An exposed phenylalanine at the end of a helix marked the binding site on the target, a colicin D immunity protein domain-containing protein from Sporomusaceae. The binder was a nanobody, and both chains are numbered sequentially, without an antibody scheme.

Target: MTAAAEKLKAICLDFLNQKIDLFDYLEAFAETYAEVEDALNDEEYEVFDQISEDNGMAIFADAEYDADFALSEEELREQVAQHLAALG

Starting nanobody: QVQLVESGGGLVQAGGSLRLSCAASGFSSSIYLMAWYRQAPGKEREWVAAISTLYGYKKYADSVKGRFTISRDNAKNTVYLQMNSLKPEDTAVYYCYVKARGEYWGQGTQVTVSA

Backbone model:
Amino acid sequence: MTAAAEKLKAICLDFLNQKIDLFDYLEAFAETYAEVEDALNDEEYEVFDQISEDNGMAIFADAEYDADFALSEEELREQVAQHLAALG
Amino acid sequence: QVQLVESGGGLVQAGGSLRLSCAASGFSSSIYLMAWYRQAPGKEREWVAAISTLYGYKKYADSVKGRFTISRDNAKNTVYLQMNSLKPEDTAVYYCYVKARGEYWGQGTQVTVSA
């Protein structure tokens, strides 16, 4: 894995292991992804771009939105774990 | 102190356009989402459009897709709703909504679309 991918994976693992809450995770991932995305290889970019999209949908979770495009925090954890496993 | 200042509402004829603005200030933490809701007389408040401020994704209610556009000025924490091809059924009070660690609502701005 590139150093860029290692940084992003570490943030995701902190979220999966509940070392940071949802909002701290969303903020840290967005900042780091903006800084390092150009350094990702193609496979890594595909994985972390999908995680970025999932993160954006988690913010729309709940209430009066169309539920088909929103992820709960638990659903987000499942998606992030699945995408990270694809780097394996 | 948190403030949401809405502007741009008014009276317009069907087929016309309006642009709503909501300036958010006084937040000590990140804003994660900004949105517009509306409430017509005798109806429940409904979501219209939203933008993820960290990730840039935009979503629209089916009733406004293709007619309304949400956008954001990151430097000013201001969200806009460009409303084109307005219909009488768009008549409502439009509310700015901000999601940060808490939820915040504006006071609302009236939009009236005459036949």

All structures and binding effects described here were inferred by computation, not observed. Each mutant was made from, and compared with, the best design so far. Replaced residues always belong to the binder, and the partners they touched to the target.

## Mutant 1

The first mutant had valine in place of Tyr32, isoleucine in place of Tyr55, histidine in place of Lys59 and asparagine in place of Arg101. Tyr32 had touched Phe23 and Ile59, Tyr55 had hydrogen-bonded to Asn55 and the Leu26 backbone, Lys59 had met Phe60 and Phe69, and Arg101 had formed salt bridges with Asp21 and Asp24. Predicted affinity was far lower. The complex could not be modelled reliably, perhaps because so many contacts were disturbed together.

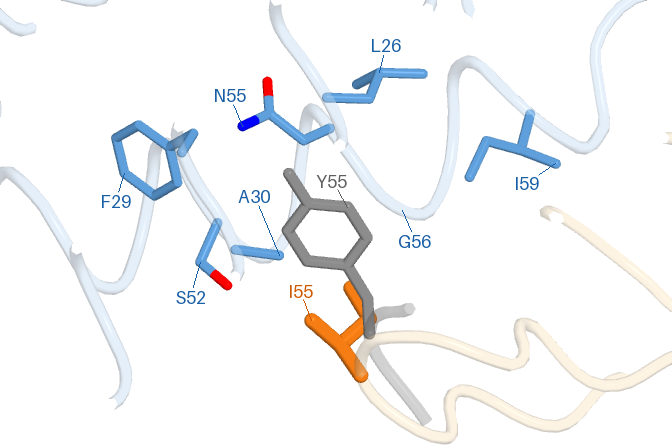
Isoleucine (orange) in place of Tyr55 (gray), overlaid on the earlier pose, with target residues including Leu26 and Asn55 in blue. Dashes in these pictures mark polar contacts in a single prediction; the text follows the consensus of the predictions, so the two can differ.

## Mutant 2

Phenylalanine in place of Tyr32 was paired with proline in place of Tyr57, which had rested on the target's Ser52, Glu53 and Gly56. The pair was predicted to be neutral and was not kept. Phe32 met Phe23, Leu26 and Glu27, while Pro57 had no lasting partner, suggesting that neither tyrosine was essential.

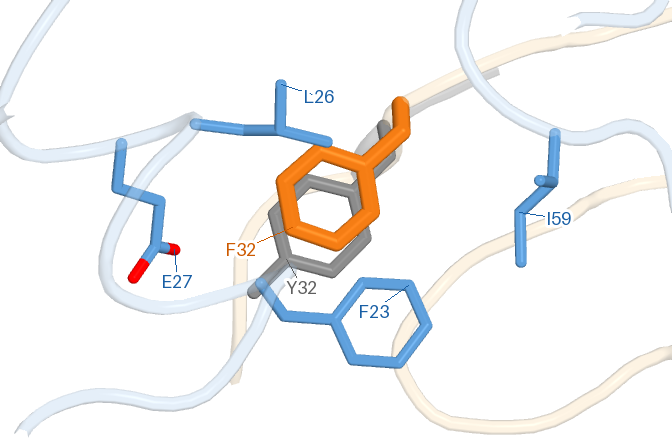
Phenylalanine in place of Tyr32, near Phe23, Leu26, Glu27 and Ile59.

## Mutant 3

This mutant carried arginine in place of Ser30, aspartate in place of Ser52, valine in place of Tyr57 and leucine in place of Arg101. The serines had hydrogen-bonded to Glu27 and touched Phe60, respectively. It was expected to be a weaker binder. Arg30 paired with Glu27, Asp52 added Ile59, and Val57 met Gly56 and Phe60, but these gains may not have offset the salt bridges lost with Arg101.

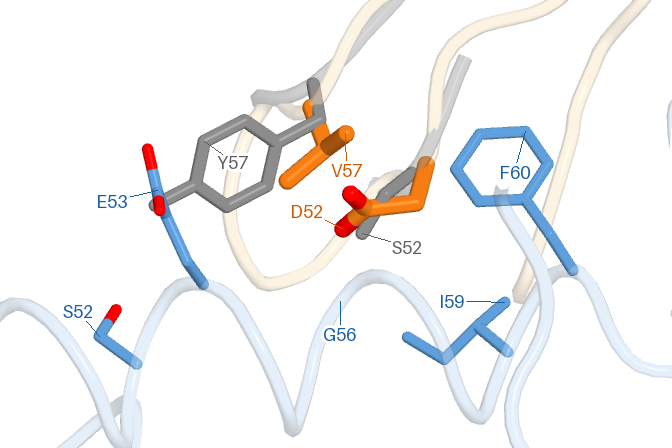
Valine in place of Tyr57 and aspartate in place of Ser52, near Gly56, Ile59 and Phe60.

## Mutant 4

Next came aspartate in place of Ser30, asparagine in place of both Leu54 and Tyr57, and isoleucine in place of Lys59. Leu54 had lain against Leu26 and Glu27. The set was computed to be unfavorable. Although Ile59 of the binder reached Tyr65 and Asn57 met Phe60, Asn54 touched only Ala30, and Asp30 brought a negative charge close to Glu27, a plausible source of repulsion.

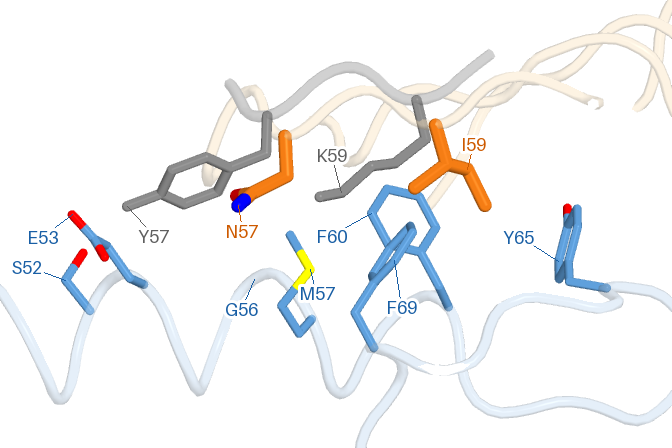
Asparagine in place of Tyr57 and isoleucine in place of Lys59, near Met57, Phe60, Tyr65 and Phe69.

## Mutant 5

Phenylalanine in place of Tyr32, beside Phe23 and Ile59, returned with threonine in place of Ala100, which had grazed Phe23. Predicted affinity was higher, and both replacements were carried forward. Phe32 added Leu26 to its partners, Thr100 remained marginal, and the binder's Arg101 now leaned on Phe23. A ring without a hydroxyl may have suited this nonpolar patch, though neither replacement was tested alone.

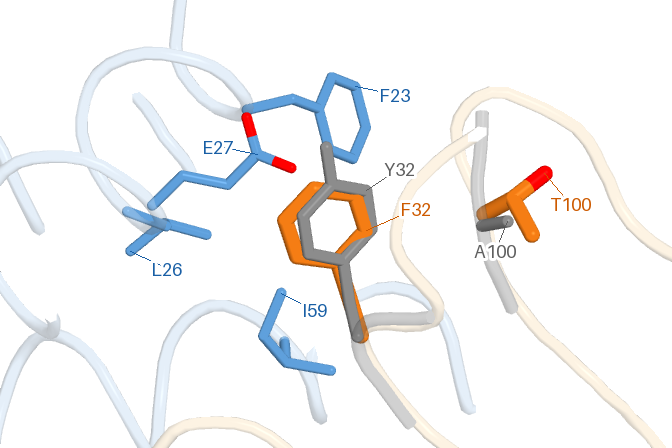
Phenylalanine in place of Tyr32 and threonine in place of Ala100, near Phe23, Leu26 and Ile59.

## Mutant 6

Tyrosine in place of Leu33, which had covered Ile59 and Phe60, accompanied aspartate in place of Tyr55. That tyrosine had nestled among the target's Leu26, Phe29, Ala30, Ser52, Asn55 and Gly56. The pair was predicted to be strongly deleterious. The binder's Tyr33 kept the leucine's partners, but Asp55 held none, probably being too short and too charged for the pocket.

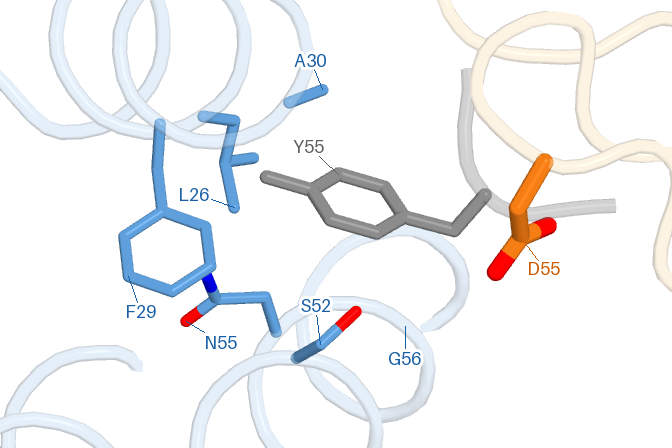
Aspartate in place of Tyr55, near Leu26, Phe29, Ala30 and Asn55.

## Mutant 7

Here leucine stood in place of Ser30, the hydrogen-bond partner of Glu27, and isoleucine in place of Leu33, over Ile59 and Phe60. A much weaker binder was expected. Leu30 touched Glu27 but could not hydrogen-bond to it. Ile33 kept its neighbors and added Tyr65, so the contacts only partly explained so large a change.

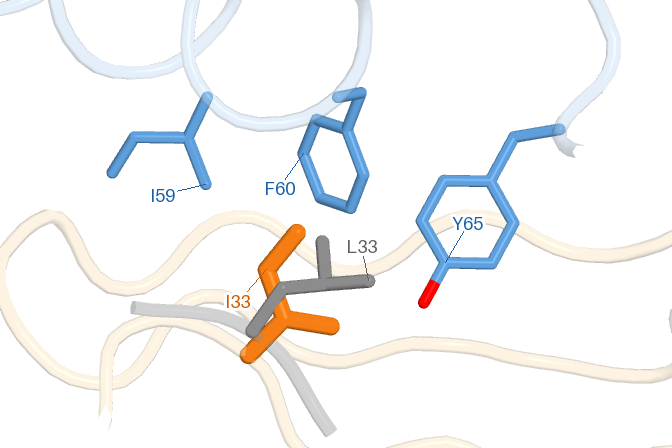
Isoleucine in place of Leu33, near Ile59, Phe60 and Tyr65.

## Mutant 8

This mutant combined threonine in place of Ser30, aspartate in place of Ser52, valine in place of Thr53 and proline in place of Tyr57. Ser30 had bonded to Glu27, Ser52 had touched Phe60, Thr53 had lacked a regular partner, and Tyr57 had met Glu53, Met57 and Phe60.

The combination was computed to be favorable and became the best design so far. Thr30 preserved the hydrogen bond, Asp52 added Ile59, Pro57 sat against Gly56 and Phe60, and Val53 stayed clear. CDR2 may have fitted the helix more closely, but no single replacement could be credited.

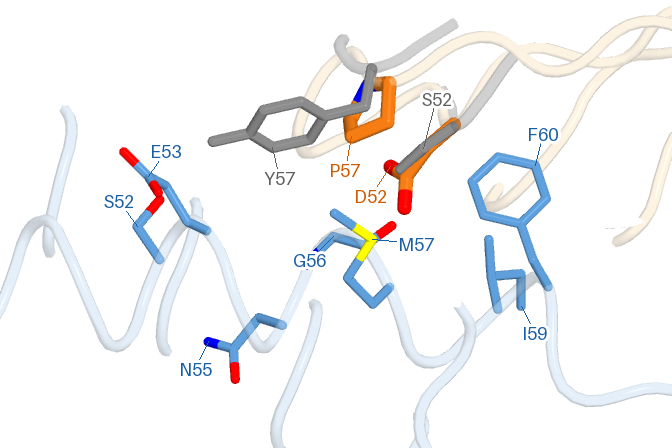
Proline in place of Tyr57 and aspartate in place of Ser52, near Gly56, Ile59 and Phe60.

## Mutant 9

Methionine in place of the pocket-filling Tyr55 came with arginine in place of Glu103, which had no stable contact. Predicted affinity was much lower. Arg103 only brushed Asp62, and Met55 touched the target's Ala30 and Tyr33 without hydrogen bonds. A flexible, nonpolar chain seemed a poor substitute for the ring and its hydroxyl.

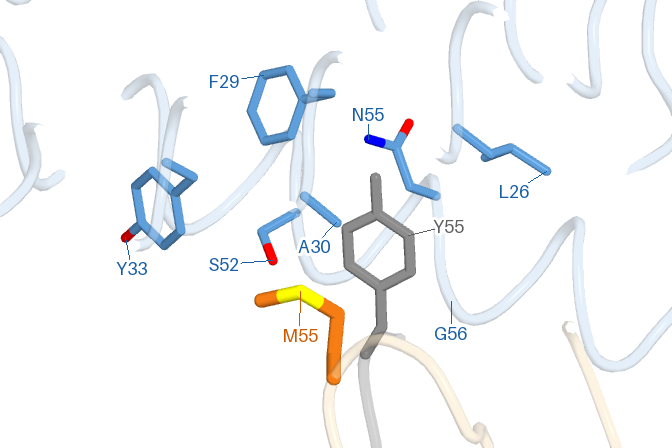
Methionine in place of Tyr55, near the target's Leu26, Ala30, Tyr33 and Asn55.

## Mutant 10

The replacements were isoleucine in place of Thr30, glutamine in place of Leu33, isoleucine in place of Pro57 and phenylalanine in place of Tyr97. The first three positions had engaged Glu27, the Ile59–Phe60 patch, and Gly56 with Phe60, respectively, while Tyr97 had been free.

The set was computed to be highly unfavorable. Gln33 hydrogen-bonded to Tyr65 and the Ile59 backbone, Ile57 added Glu53, and Phe97 skimmed Tyr65. Losing the bond to Glu27 and putting an amide on a hydrophobic patch may have outweighed those gains.

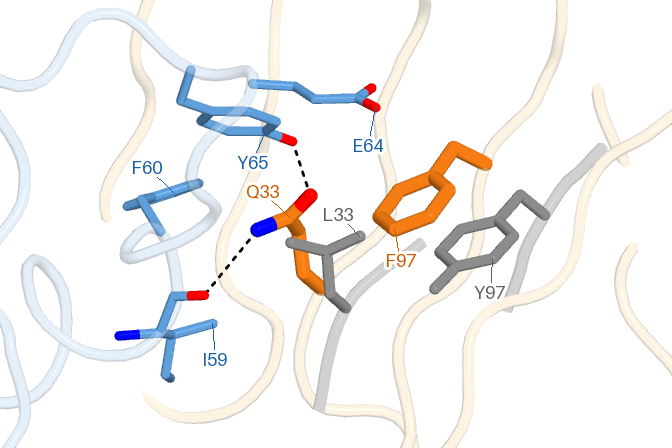
Glutamine in place of Leu33 and phenylalanine in place of Tyr97, near Ile59, Phe60 and Tyr65.

## Mutant 11

Phenylalanine in place of Tyr55 was joined by histidine in place of the uninvolved Tyr97. Tyr55 had hydrogen-bonded to Asn55 and the backbone of Leu26 and Ala30. The mutant was expected to be a far weaker binder. Phe55 stayed in the pocket without those bonds, pointing to a role for the hydroxyl. However, His97 grazed Tyr65 and the binder's Glu103 approached the like-charged Asp62, so the cause was not isolated.

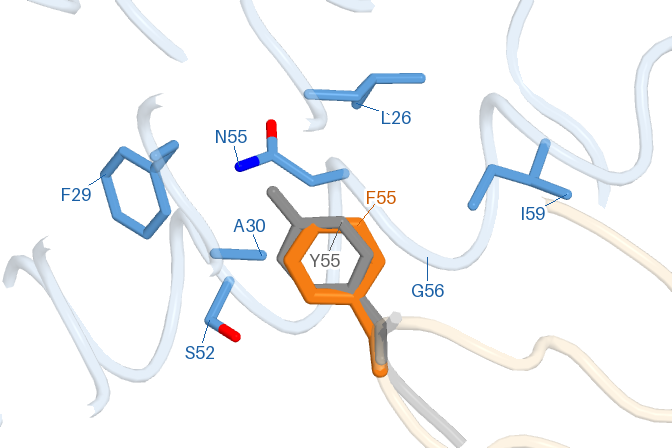
Phenylalanine in place of Tyr55, near Leu26, Ala30, Asn55 and Ile59.

## Mutant 12

Methionine in place of Tyr55 recurred, now with glutamate in place of Arg101, the partner of Asp21, Asp24 and Phe23. The pair was predicted to be severely deleterious. Met55 touched only Ala30, and Glu101 faced both aspartates, probably turning attraction into repulsion.

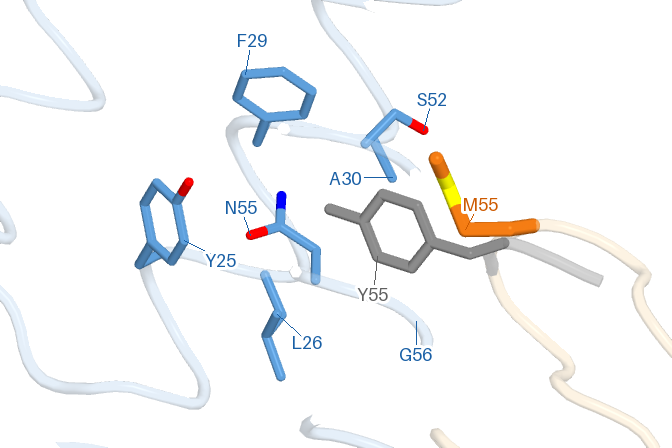
Methionine in place of Tyr55, near Leu26, Phe29, Ala30 and Asn55.

## Mutant 13

Isoleucine in place of Leu54, which had lain on Leu26 and Ala30, was combined with leucine in place of the salt-bridging Arg101. Predicted affinity was far lower, and no trustworthy binding arrangement emerged. Leucine could not pair with the aspartates, a likely cost, although the altered branching at position 54 may also have mattered.

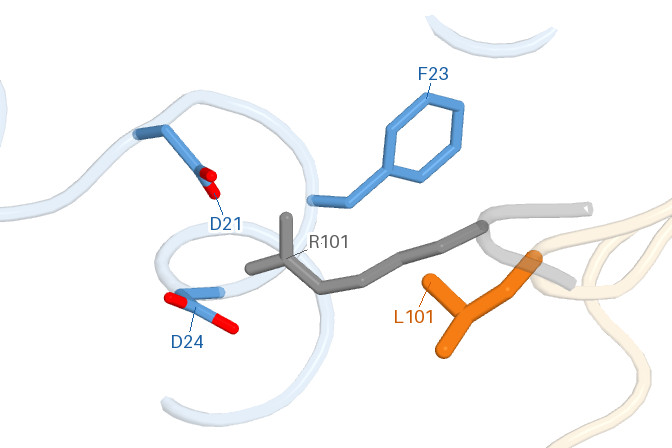
Leucine in place of Arg101, near Asp21, Phe23 and Asp24.

## Mutant 14

This mutant had asparagine in place of Asp52, which had touched Ile59 and Phe60, and lysine in place of Arg101, beside Asp21 and Asp24. It was computed to be unfavorable. Lys101 kept the arginine's contacts, whereas Asn52 traded its own for a hydrogen bond to the Gly56 backbone, and the binder's Pro57 left Phe60. Looser packing around Phe60 was a possible cause, as was the loss of arginine's broader charged group.

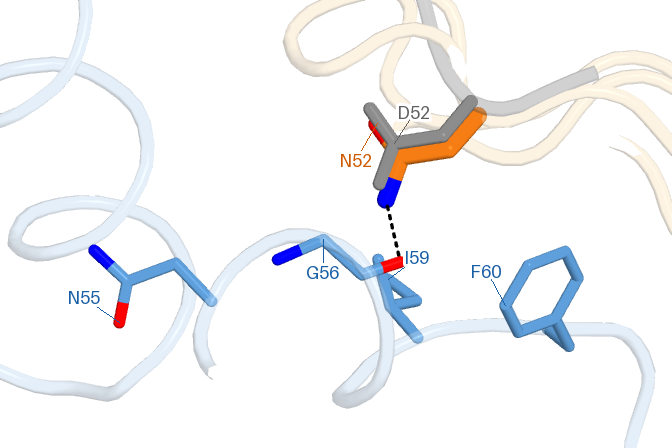
Asparagine in place of Asp52, near Gly56, Ile59 and Phe60.

## Mutant 15

Glycine in place of Ser29 and methionine in place of Leu33 came with serine in place of both Asp52 and Thr100. Leu33 and Asp52 had shared Ile59 and Phe60, Thr100 had skimmed Phe23, and Ser29 had been free. A much weaker binder was expected. The binder's Ser52 lost Ile59 while the other three positions behaved as before, so the contacts explained little of the drop.

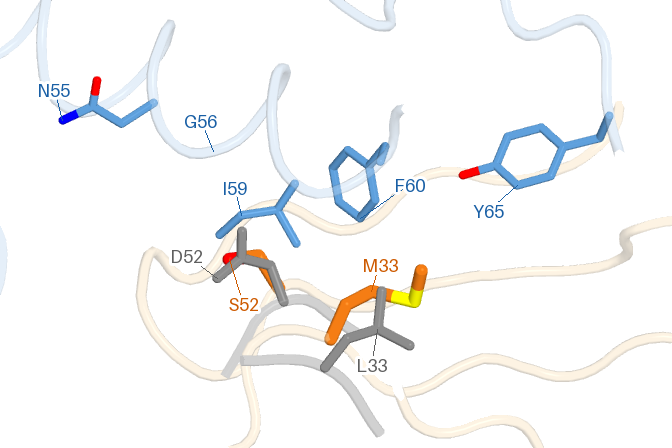
Methionine in place of Leu33 and serine in place of Asp52, near Ile59 and Phe60.

## Mutant 16

Phenylalanine in place of Leu54, beside Leu26 and Ala30, was paired with glutamate in place of Arg101, opposite Asp21 and Asp24. The pair was predicted to be strongly deleterious, and the binding geometry was left uncertain. Charge repulsion was a likely contributor, possibly compounded by the bulkier ring.

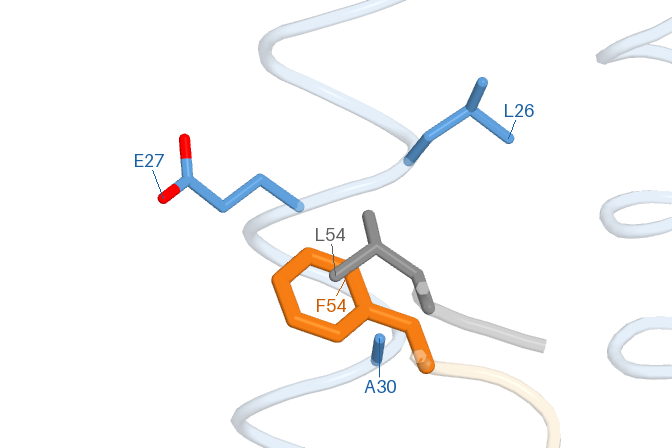
Phenylalanine in place of Leu54, near Leu26, Glu27 and Ala30.

## The resulting design

Mutant 8 was the best overall, with a confidently modelled interface and a predicted affinity far higher than that of the start. It carried Thr30, Phe32, Asp52, Val53, Pro57 and Thr100.

Final nanobody: QVQLVESGGGLVQAGGSLRLSCAASGFSSTIFLMAWYRQAPGKEREWVAAIDVLYGPKKYADSVKGRFTISRDNAKNTVYLQMNSLKPEDTAVYYCYVKTRGEYWGQGTQVTVSA

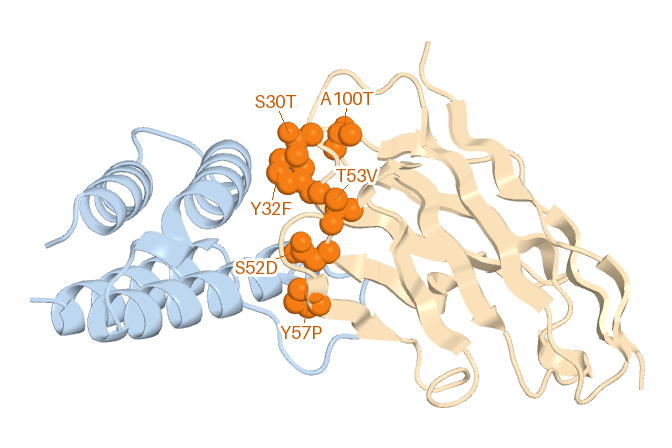
The final complex, with the target pale blue, the binder pale orange and side chains differing from the start as orange spheres.

The predictions favored tyrosine at binder position 55, with its ring in the pocket between the target's helices and hydrogen bonds to Asn55 and the Leu26 and Ala30 backbone. They also favored arginine at 101 against Asp21 and Asp24, and a small hydroxyl-bearing residue at 30 for Glu27. The target's hydrophobic surface, from Phe23 and Leu26 to Ile59 and Phe60, was best covered by the binder's Phe32, Leu33 and Leu54, with Asp52 and Pro57 fitting alongside.

Because replacements always came in groups, these preferences remained inferences. The predictions argued against acidic residues facing the target's carboxylates, nonpolar residues at position 30, and any tested substitute for Leu33, Leu54, Tyr55 or Arg101, however conservative.